Nanobody variants against a Kocuria helix-turn-helix protein

The target is a helix-turn-helix DNA binding domain protein from Kocuria, possibly a single domain of it: MSSADSSSETLGGLTATAAQRDREKREAVQRRNAAIRAARRDGARPADLTRESALHPQMVYRIISAASPEPEAGDVAALAEAARTATTRYEDALTRRNDAIRAAVDDGMKVVEVMEATGLSHQTIHVVRKDATTH

The starting nanobody, numbered sequentially along the chain, is: QVQLVESGGGLVQAGGSLRLSCAASGSISNINLMGWYRQAPGKQRELVAAITSKGVIIYADSVKGRFTLSRDNAKNTVYLQMNSLKPEDTAVYYCNVRDRRDYWGQGTQVTVSS

Structure prediction before any mutation:
């Protein structure tokens, strides 16, 4: 059960937090992938990269097969853990944003008001509303 | 069916504070969204702040950081704490409740002198 203050947060603030966590996740994933590719170039076996990263083997093969920018050195296990942490923080922020959007619309806030408060498109808000549990 | 009782307006010098309140009564089992709009002479009514039954809040950009909206669900009452008031905040402030349709208070005058 999440702690706290979220019952009084603004819709704009929740949206901004989700956007920031998405950027952090993308950066952490890119650093993880760069470290996997650098280790592969240095002779690491795909099985060792799978074990160190705790990623699914198909994901490791996709990472090492992709065209890549300059590799970045790094500890594969540490960067994979950082990427998992960043992903969880993003998913939590997104869930909080989406729950707040649904609550606002269910309480009678007009979609155009939600669009102004969040900066999100009408289509994104439609998708968020459609994913709500029936009942 | 829904009755709104507003209070707390008045005259205040720039930099000062006021607290508005609005209590809803009547057929209110589905009151989900409460808030405040304002209308200055010659202007359209604009949203100031709104709060859902779960505490999700919207503020107009012009009032962020200066105004605080809160809600007491047990009393069906919404409060607007207005700090650092500016002459541009001068307007009639209307309580709004949405419960499948819009209900409006009679309005309370807020006047901020320089």
């Amino acid at each position: 059960m999440s702690s706290a203050d979220s019952s009084s947060e603004t819709l704009g603030g929740l949206t901004a937090t989700a956007a920031q966590r998405d950027r952090e996740k993308r950066e952490a994933v890119q650093r993880r992938n760069a470290a996997i590719r650098a280790a592969r170039r240095d002779g690491a076996r795909p099985a060792d990269l799978t074990r160190e990263s705790a990623l699914h083997p198909q994901m490791v093969y996709r990472i090492i097969s992709a065209a890549s920018p300059e590799p970045e050195a790094g500890d594969v296990a540490a960067l994979a853990e950082a990427a998992r942490t960043a992903t969880t923080r993003y998913e939590d922020a997104l869930t909080r944003r989406n729950d707040a959007i649904r609550a606002a619309v269910d309480d009678g806030m007009k979609v155009v008001e939600v669009m102004e408060a969040t900066g999100l498109s009408h289509q994104t808000i439609h998708v968020v509303r459609k994913d709500a549990t029936t009942h | 069916q829904v009755q709104l009782v507003e209070s707390g307006g008045g005259l205040v010098q720039a930099g000062g504070s006021l607290r508005l309140s609005c209590a809803a009564s009547g057929s209110i089992s589905n009151i989900n969204l409460m808030g405040w709009y304002r209308q200055a002479p010659g202007k359209q009514r604009e949203l100031v702040a709104a709060i859902t039954s779960k505490g999700v809040i919207i503020y107009a950009d012009s009032v962020k950081g200066r105004f605080t909206l809160s809600r007491d669900n047990a009393k069906n009452t919404v409060y607007l704490q207005m700090n650092s008031l500016k002459p541009e905040d001068t307007a009639v402030y209307y309580c709004n409740v949405r419960d499948r349709r819009d209900y409006w208070g009679q309005g309370t005058q807020v006047t901020v002198s320089s």

All structures and binding outcomes here come from computation, and none has been measured.

1. What does Gly55 to Leu do in the nanobody's CDR2? It is predicted to improve binding. The starting design has no reliably modelled pose, whereas the variant does, with Leu55 grazing Glu9 in a target loop. So light a touch hardly explains the gain, and replacing a flexible glycine may also steady CDR2. This variant becomes the incumbent, the best design so far and the basis for further edits.

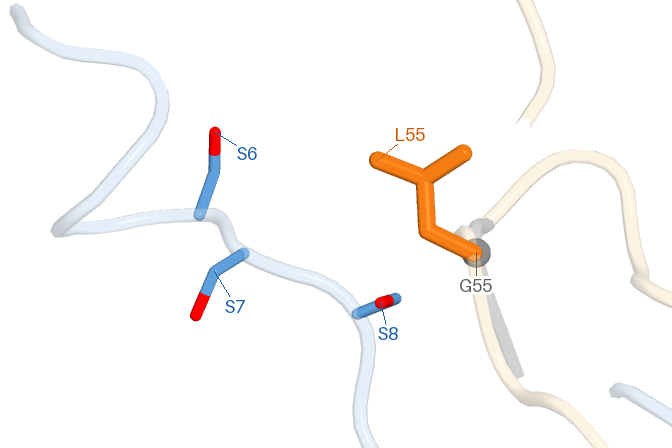
Gly55 to Leu is shown near the target's Ser6, Ser7 and Ser8, with the old side chain gray, the new one orange and target residues blue. These views use one predicted model apiece and draw its polar contacts as dashes; the text goes by what most predictions agree on, which may be fewer bonds.

2. How does Ile57 to His, also in CDR2, compare? Predicted binding is about the same, so the incumbent stays. Either residue makes a backbone-to-backbone hydrogen bond with the target's Leu11, which needs no particular side chain. Histidine adds packing on the target's Thr10, perhaps offset by losses elsewhere: the binder's Thr52 and Ile58 stop packing on the target's Asp107 and Ala117, respectively.

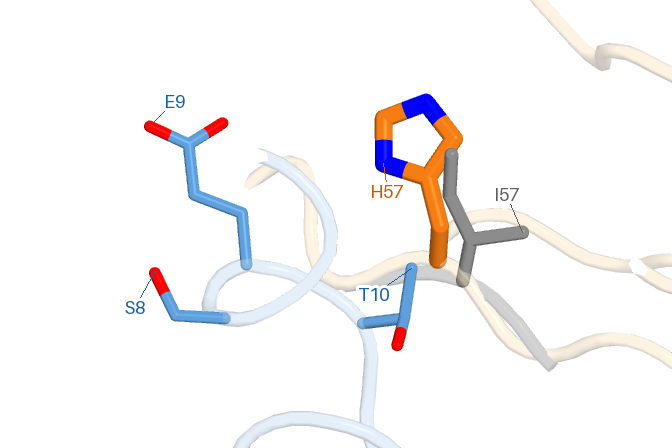
Ile57 to His is shown beside the target's Ser8, Glu9 and Thr10.

3. What follows from Thr52 to Ile in CDR2? The edit is predicted to impair binding severely and is dropped. Thr52 packs against Ala104 and Asp107 on a target helix, while the variant cannot be placed with confidence. Isoleucine is larger and lacks the hydroxyl, which probably suits a tight spot beside a carboxylate poorly.

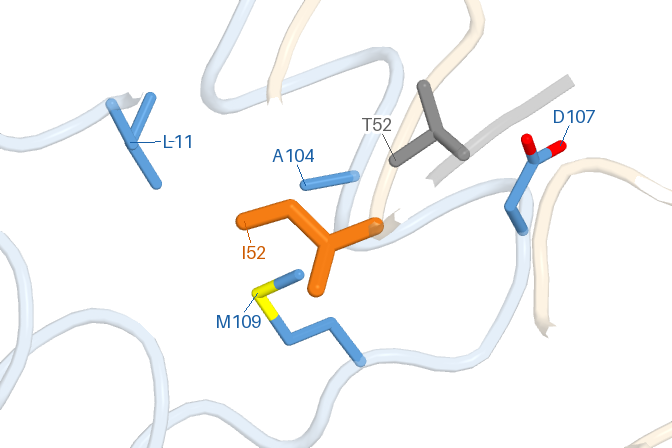
Thr52 to Ile is laid onto the incumbent's pose, near the target's Leu11, Ala104, Asp107 and Met109.

4. In CDR1, what is the effect of Leu33 to Glu? A large loss of binding is predicted, and leucine stays. Leu33 rests on the target's Asp107 and Met109; with glutamate, no dependable pose emerges. The likely trouble is a negative charge placed next to an aspartate, along with the loss of a hydrophobic partner for the methionine.

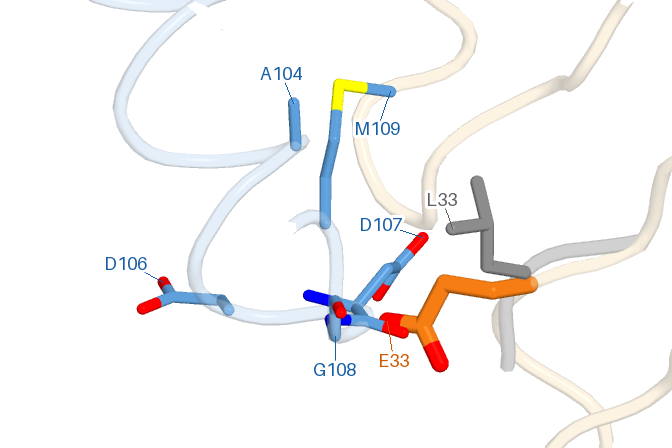
Leu33 to Glu is laid onto the incumbent's pose, near the target's Asp106, Asp107, Gly108 and Met109.

5. What happens when CDR2 takes both Lys54 to Arg and Ile57 to Arg? The pair is predicted to impair binding, and neither edit is kept. In the incumbent, Lys54 brushes the target's Ala103 and Asp107, and Ile57 bonds to the backbone of the target's Leu11. The variant's pose is uncertain. Adding positive charge near an acidic target surface is apparently not enough, though this variant alone cannot say which arginine is responsible.

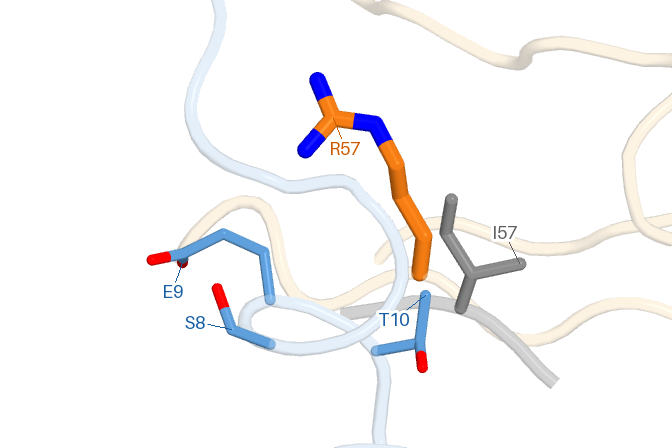
Ile57 to Arg is shown with the target's Ser8, Glu9 and Thr10.

6. Does Tyr59 to Phe in CDR2 make a difference? Binding is predicted to be essentially unchanged, and the incumbent keeps tyrosine. Both rings lie against the target's Thr10, which suggests that the ring supplies the contact and the hydroxyl adds little.

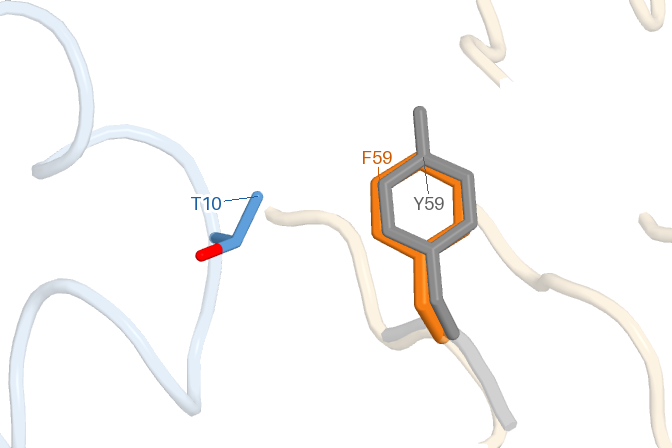
Tyr59 to Phe is shown next to the target's Thr10.

7. How does Val56 to Gly in CDR2 fare? It is predicted to impair binding and is set aside. Val56 nestles against Leu11 and Ala100, nonpolar residues in target helices, and the glycine variant has no trustworthy pose. Removing the side chain presumably leaves that patch uncovered and loosens the binder's loop.

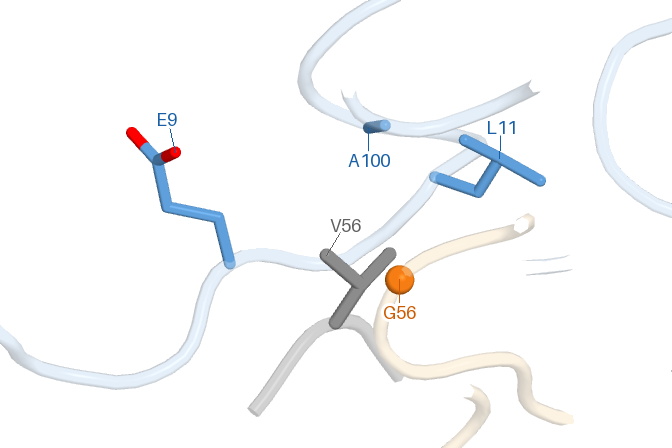
Val56 to Gly is laid onto the incumbent's pose, near the target's Glu9, Leu11 and Ala100.

8. What about Lys54 to Pro in CDR2? Predicted binding falls sharply, so lysine remains. Lys54 only skims the target's Ala103 and Asp107, yet with proline the complex is no longer modelled reliably. Such slight contacts do not account for the loss. More plausibly, proline's rigid ring and missing amide hydrogen disturb the shape of CDR2.

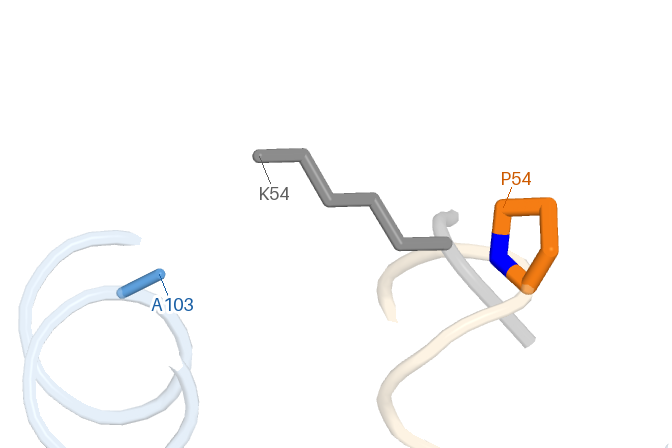
Lys54 to Pro is shown beside the target's Ala103.

9. What comes of Ile31 to His in CDR1? This edit is predicted to improve binding. Ile31 has no consistent contact with the target, whereas His31 hydrogen-bonds to the target's Asp107 and packs against it. An imidazole can donate a hydrogen bond to a carboxylate, as isoleucine's side chain cannot, and that probably explains the gain. The variant, carrying His31 and Leu55, is the new incumbent.

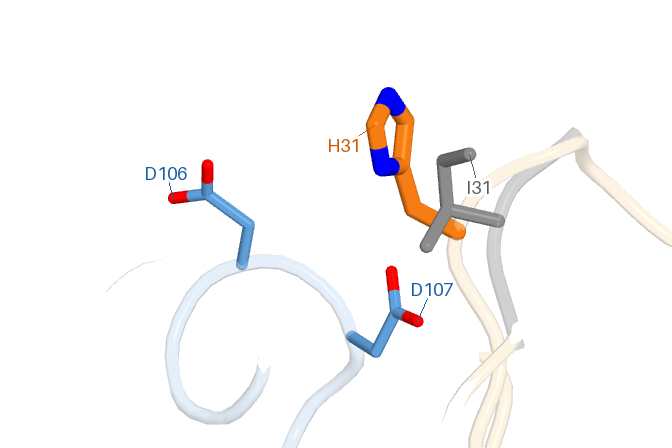
Ile31 to His is shown with the target's Asp106 and Asp107.

10. What does Lys54 to Arg do by itself? Predicted binding holds about level, and the edit is not adopted. Where lysine touches lightly, Arg54 packs on the target's Ala103, forms a salt bridge with its Asp107 and bonds to that aspartate through the binder's backbone. The binder's Thr52 also gains a hydrogen bond to the aspartate, but its Ser53 loses a backbone one, so the bonding may be partly just redistributed. The result points to Arg57 as the liability in variant 5, although the incumbent has since changed.

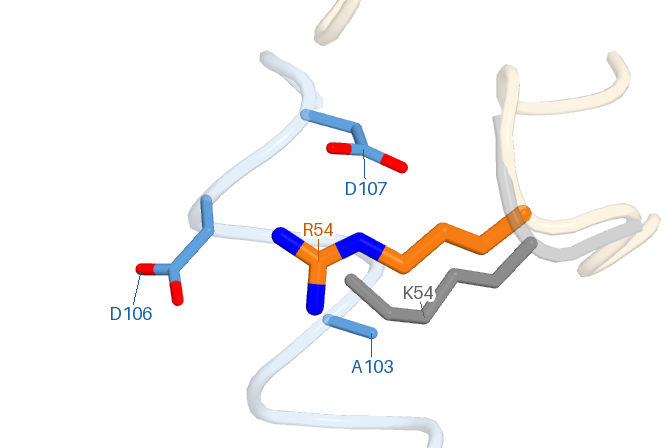
Lys54 to Arg is shown near the target's Ala103, Asp106 and Asp107.

11. How do Thr52 to Ala and Leu55 to Val work out together in CDR2? They are predicted to impair binding greatly, and both are discarded. In the incumbent, Thr52 lies on the target's Ala104 and Asp107, while Leu55 packs on the target's Ser8 and pairs backbones with its Glu9. The variant yields no convincing pose. Alanine removes a hydroxyl near the aspartate, and valine is shorter and branches closer to the backbone than leucine; either could be the cause.

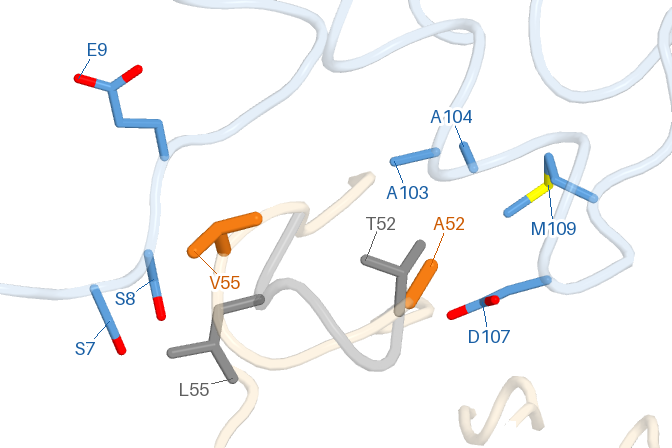
Thr52 to Ala and Leu55 to Val are shown with target residues including Ser8, Glu9, Ala104 and Asp107.

12. What is the result of Thr52 to Ser with Ser53 to Thr in CDR2? The exchange is predicted to improve binding. Ser52 still packs on the target's Asp107 but no longer on its Ala104. Thr53 keeps serine's backbone and side-chain hydrogen bonds to the aspartate and adds packing against it, while the binder's His31 stops packing there. Both positions retain a hydroxyl, and shifting a methyl group may give a snugger fit, though neither edit can be credited alone. Both join the incumbent.

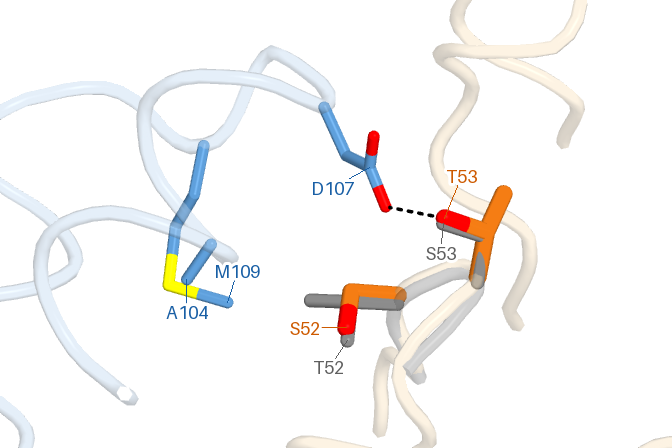
Thr52 to Ser and Ser53 to Thr are shown near the target's Ala104, Asp107 and Met109.

13. How does Leu33 to Tyr in CDR1 combine with Thr53 to Val in CDR2? Binding is predicted to be much weaker, and the incumbent stands. Tyr33 still packs on the target's Met109 and reaches its Gly108 and Glu113, hydrogen-bonding to the latter, but loses leucine's backbone bond with the target's Asp107. Val53, lacking a hydroxyl, merely grazes that aspartate, which threonine held by hydrogen bonds and packing. Elsewhere in the binder, Ser52 gains a hydrogen bond to the aspartate; Tyr37 bonds to the target's Glu113 and Leu47 packs on it, but Arg98 loses its salt bridge there. The new contacts seem a poor trade for the old, and the two edits' effects cannot be separated.

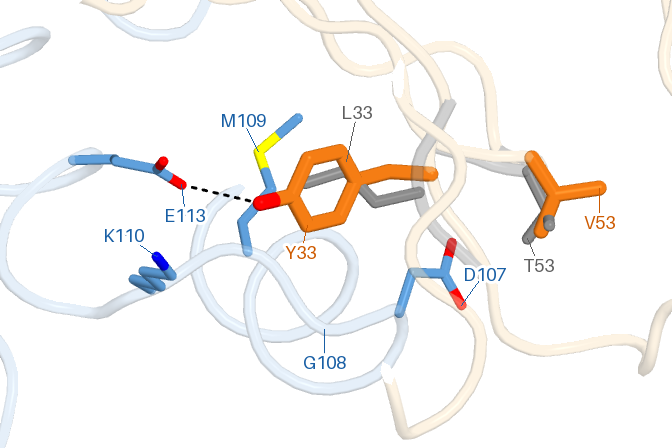
Leu33 to Tyr and Thr53 to Val are shown with the target's Asp107, Gly108, Met109, Lys110 and Glu113.

14. What do Thr53 to Asp and Leu55 to Ile do in CDR2? Together they are predicted to impair binding heavily, so neither is retained. Thr53 hydrogen-bonds to the target's Asp107, and Leu55 packs on the target's Ser7 and Ser8 while bonding to the backbone of its Glu9. The variant has no settled pose. Repulsion between aspartates is a plausible cause, but isoleucine's branching near the backbone could also contribute.

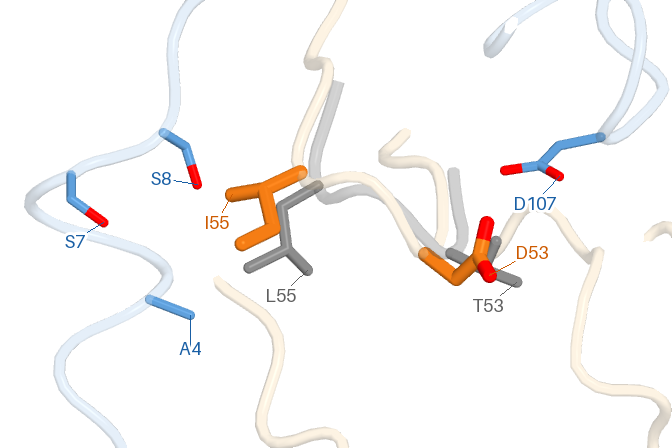
Thr53 to Asp and Leu55 to Ile are shown near the target's Ala4, Ser7, Ser8 and Asp107.

15. Where does Ile58 to Thr in CDR2 lead? The prediction is for impaired binding, and isoleucine is kept. Ile58 packs among the target's Leu11, Met109 and Ala117. Thr58 loses the leucine and makes only glancing contact with the others. This hydrophobic patch appears to need more nonpolar bulk than threonine offers.

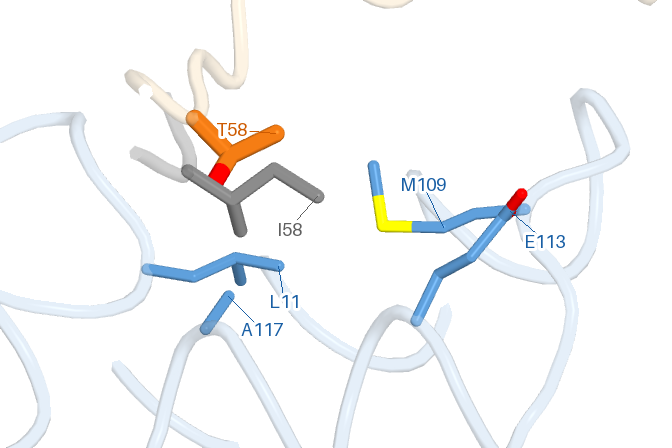
Ile58 to Thr is shown among the target's Leu11, Met109, Glu113 and Ala117.

16. What happens with Ser52 to Arg in CDR2? The edit is predicted to impair binding drastically and is not carried forward. Ser52 sits against the target's Asp107, and the arginine variant cannot be positioned reliably. The charges are complementary, but there is probably too little room for so long a side chain, in keeping with the result for isoleucine here.

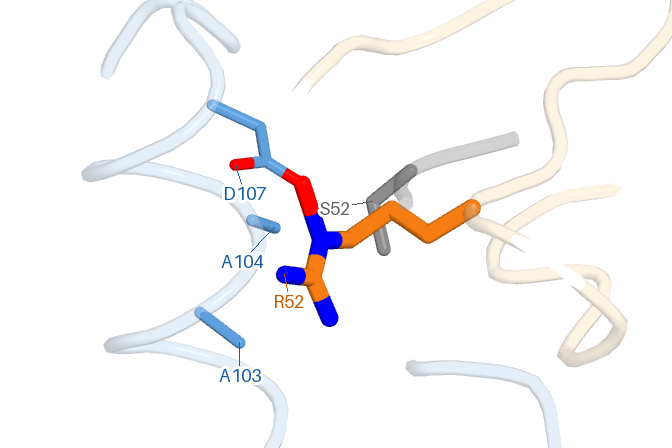
Ser52 to Arg is shown beside the target's Ala103, Ala104 and Asp107.

17. In CDR3, what is the effect of Arg98 to Gln? Predicted binding drops steeply, so arginine stays. Arg98 forms a salt bridge with the target's Glu113, hydrogen-bonds to the backbone of its Gly108, and packs on both that glycine and the target's Lys110. With glutamine, the pose becomes unreliable. A shorter, neutral side chain cannot form the salt bridge and probably cannot span these partners.

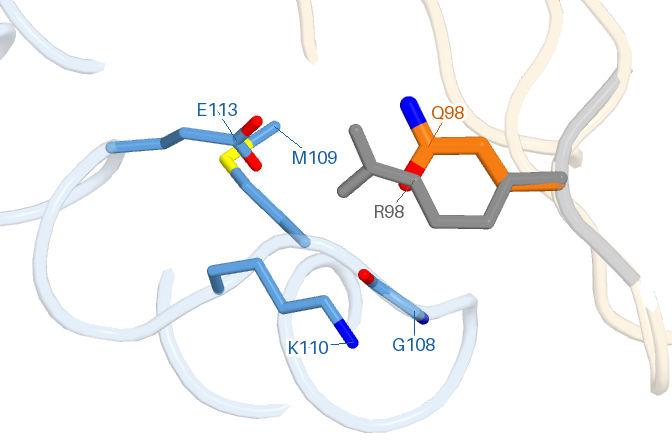
Arg98 to Gln is laid onto the incumbent's pose, near the target's Gly108, Met109, Lys110 and Glu113.

18. How do Leu55 to Phe and Val56 to Ala fare in CDR2? The combination is predicted to impair binding, leaving the incumbent in place. Phe55 just brushes the target's Ser8 and Glu9, without leucine's packing on the target's Ser7 and Ser8 or its backbone bond to the glutamate. Ala56 packs on the target's Leu11 and Ala100, as valine does. The contacts cast suspicion on the bulky ring, but alanine's smaller surface may also matter.

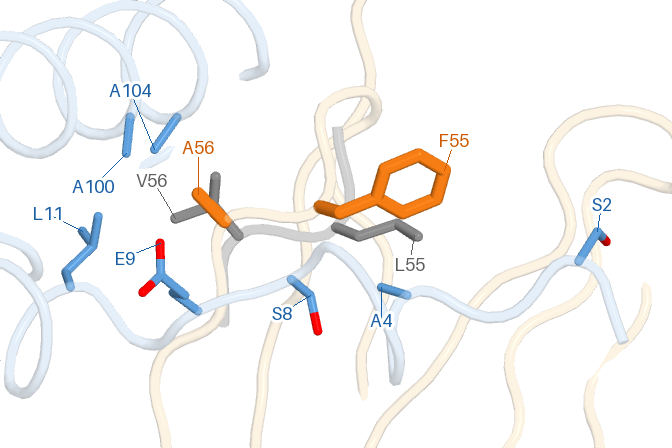
Leu55 to Phe and Val56 to Ala are shown with target residues including Ser8, Glu9, Leu11 and Ala100.

The best design overall is variant 12, which carries Ile31 to His, Thr52 to Ser, Ser53 to Thr and Gly55 to Leu. It has a confidently modelled interface and is predicted to bind far better than the starting nanobody: QVQLVESGGGLVQAGGSLRLSCAASGSISNHNLMGWYRQAPGKQRELVAAISTKLVIIYADSVKGRFTLSRDNAKNTVYLQMNSLKPEDTAVYYCNVRDRRDYWGQGTQVTVSS

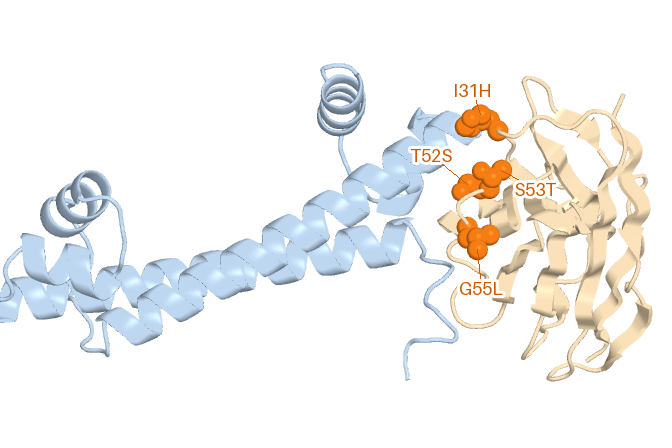
The whole final complex is shown with the target pale blue, the binder pale orange and the side chains that differ from the start as orange spheres.

What does this target want from a binder? Around its Asp107, the predictions favor hydrogen-bond donors that fit closely: histidine at binder position 31 and small hydroxyl-bearing residues at 52 and 53, with serine followed by threonine the best pairing tried. At the target's Glu113 and Gly108, they favor the reach and positive charge of the binder's Arg98.

Nonpolar side chains are favored where the binder's Leu33, Val56 and Ile58 cover the target's Leu11, Ala100, Met109 and Ala117. The binder's Leu55 and Ile57 pair with the target's backbone at Glu9 and Leu11, and leucine is the best residue tried at 55. There is latitude for arginine at binder position 54, histidine at 57 and phenylalanine at 59.

The predictions argue against acidic residues facing the target's Asp107, bulk at binder position 52, proline at 54, glycine at 56, a smaller polar residue at 58, loss of the charge at 98 and, less certainly, arginine at 57.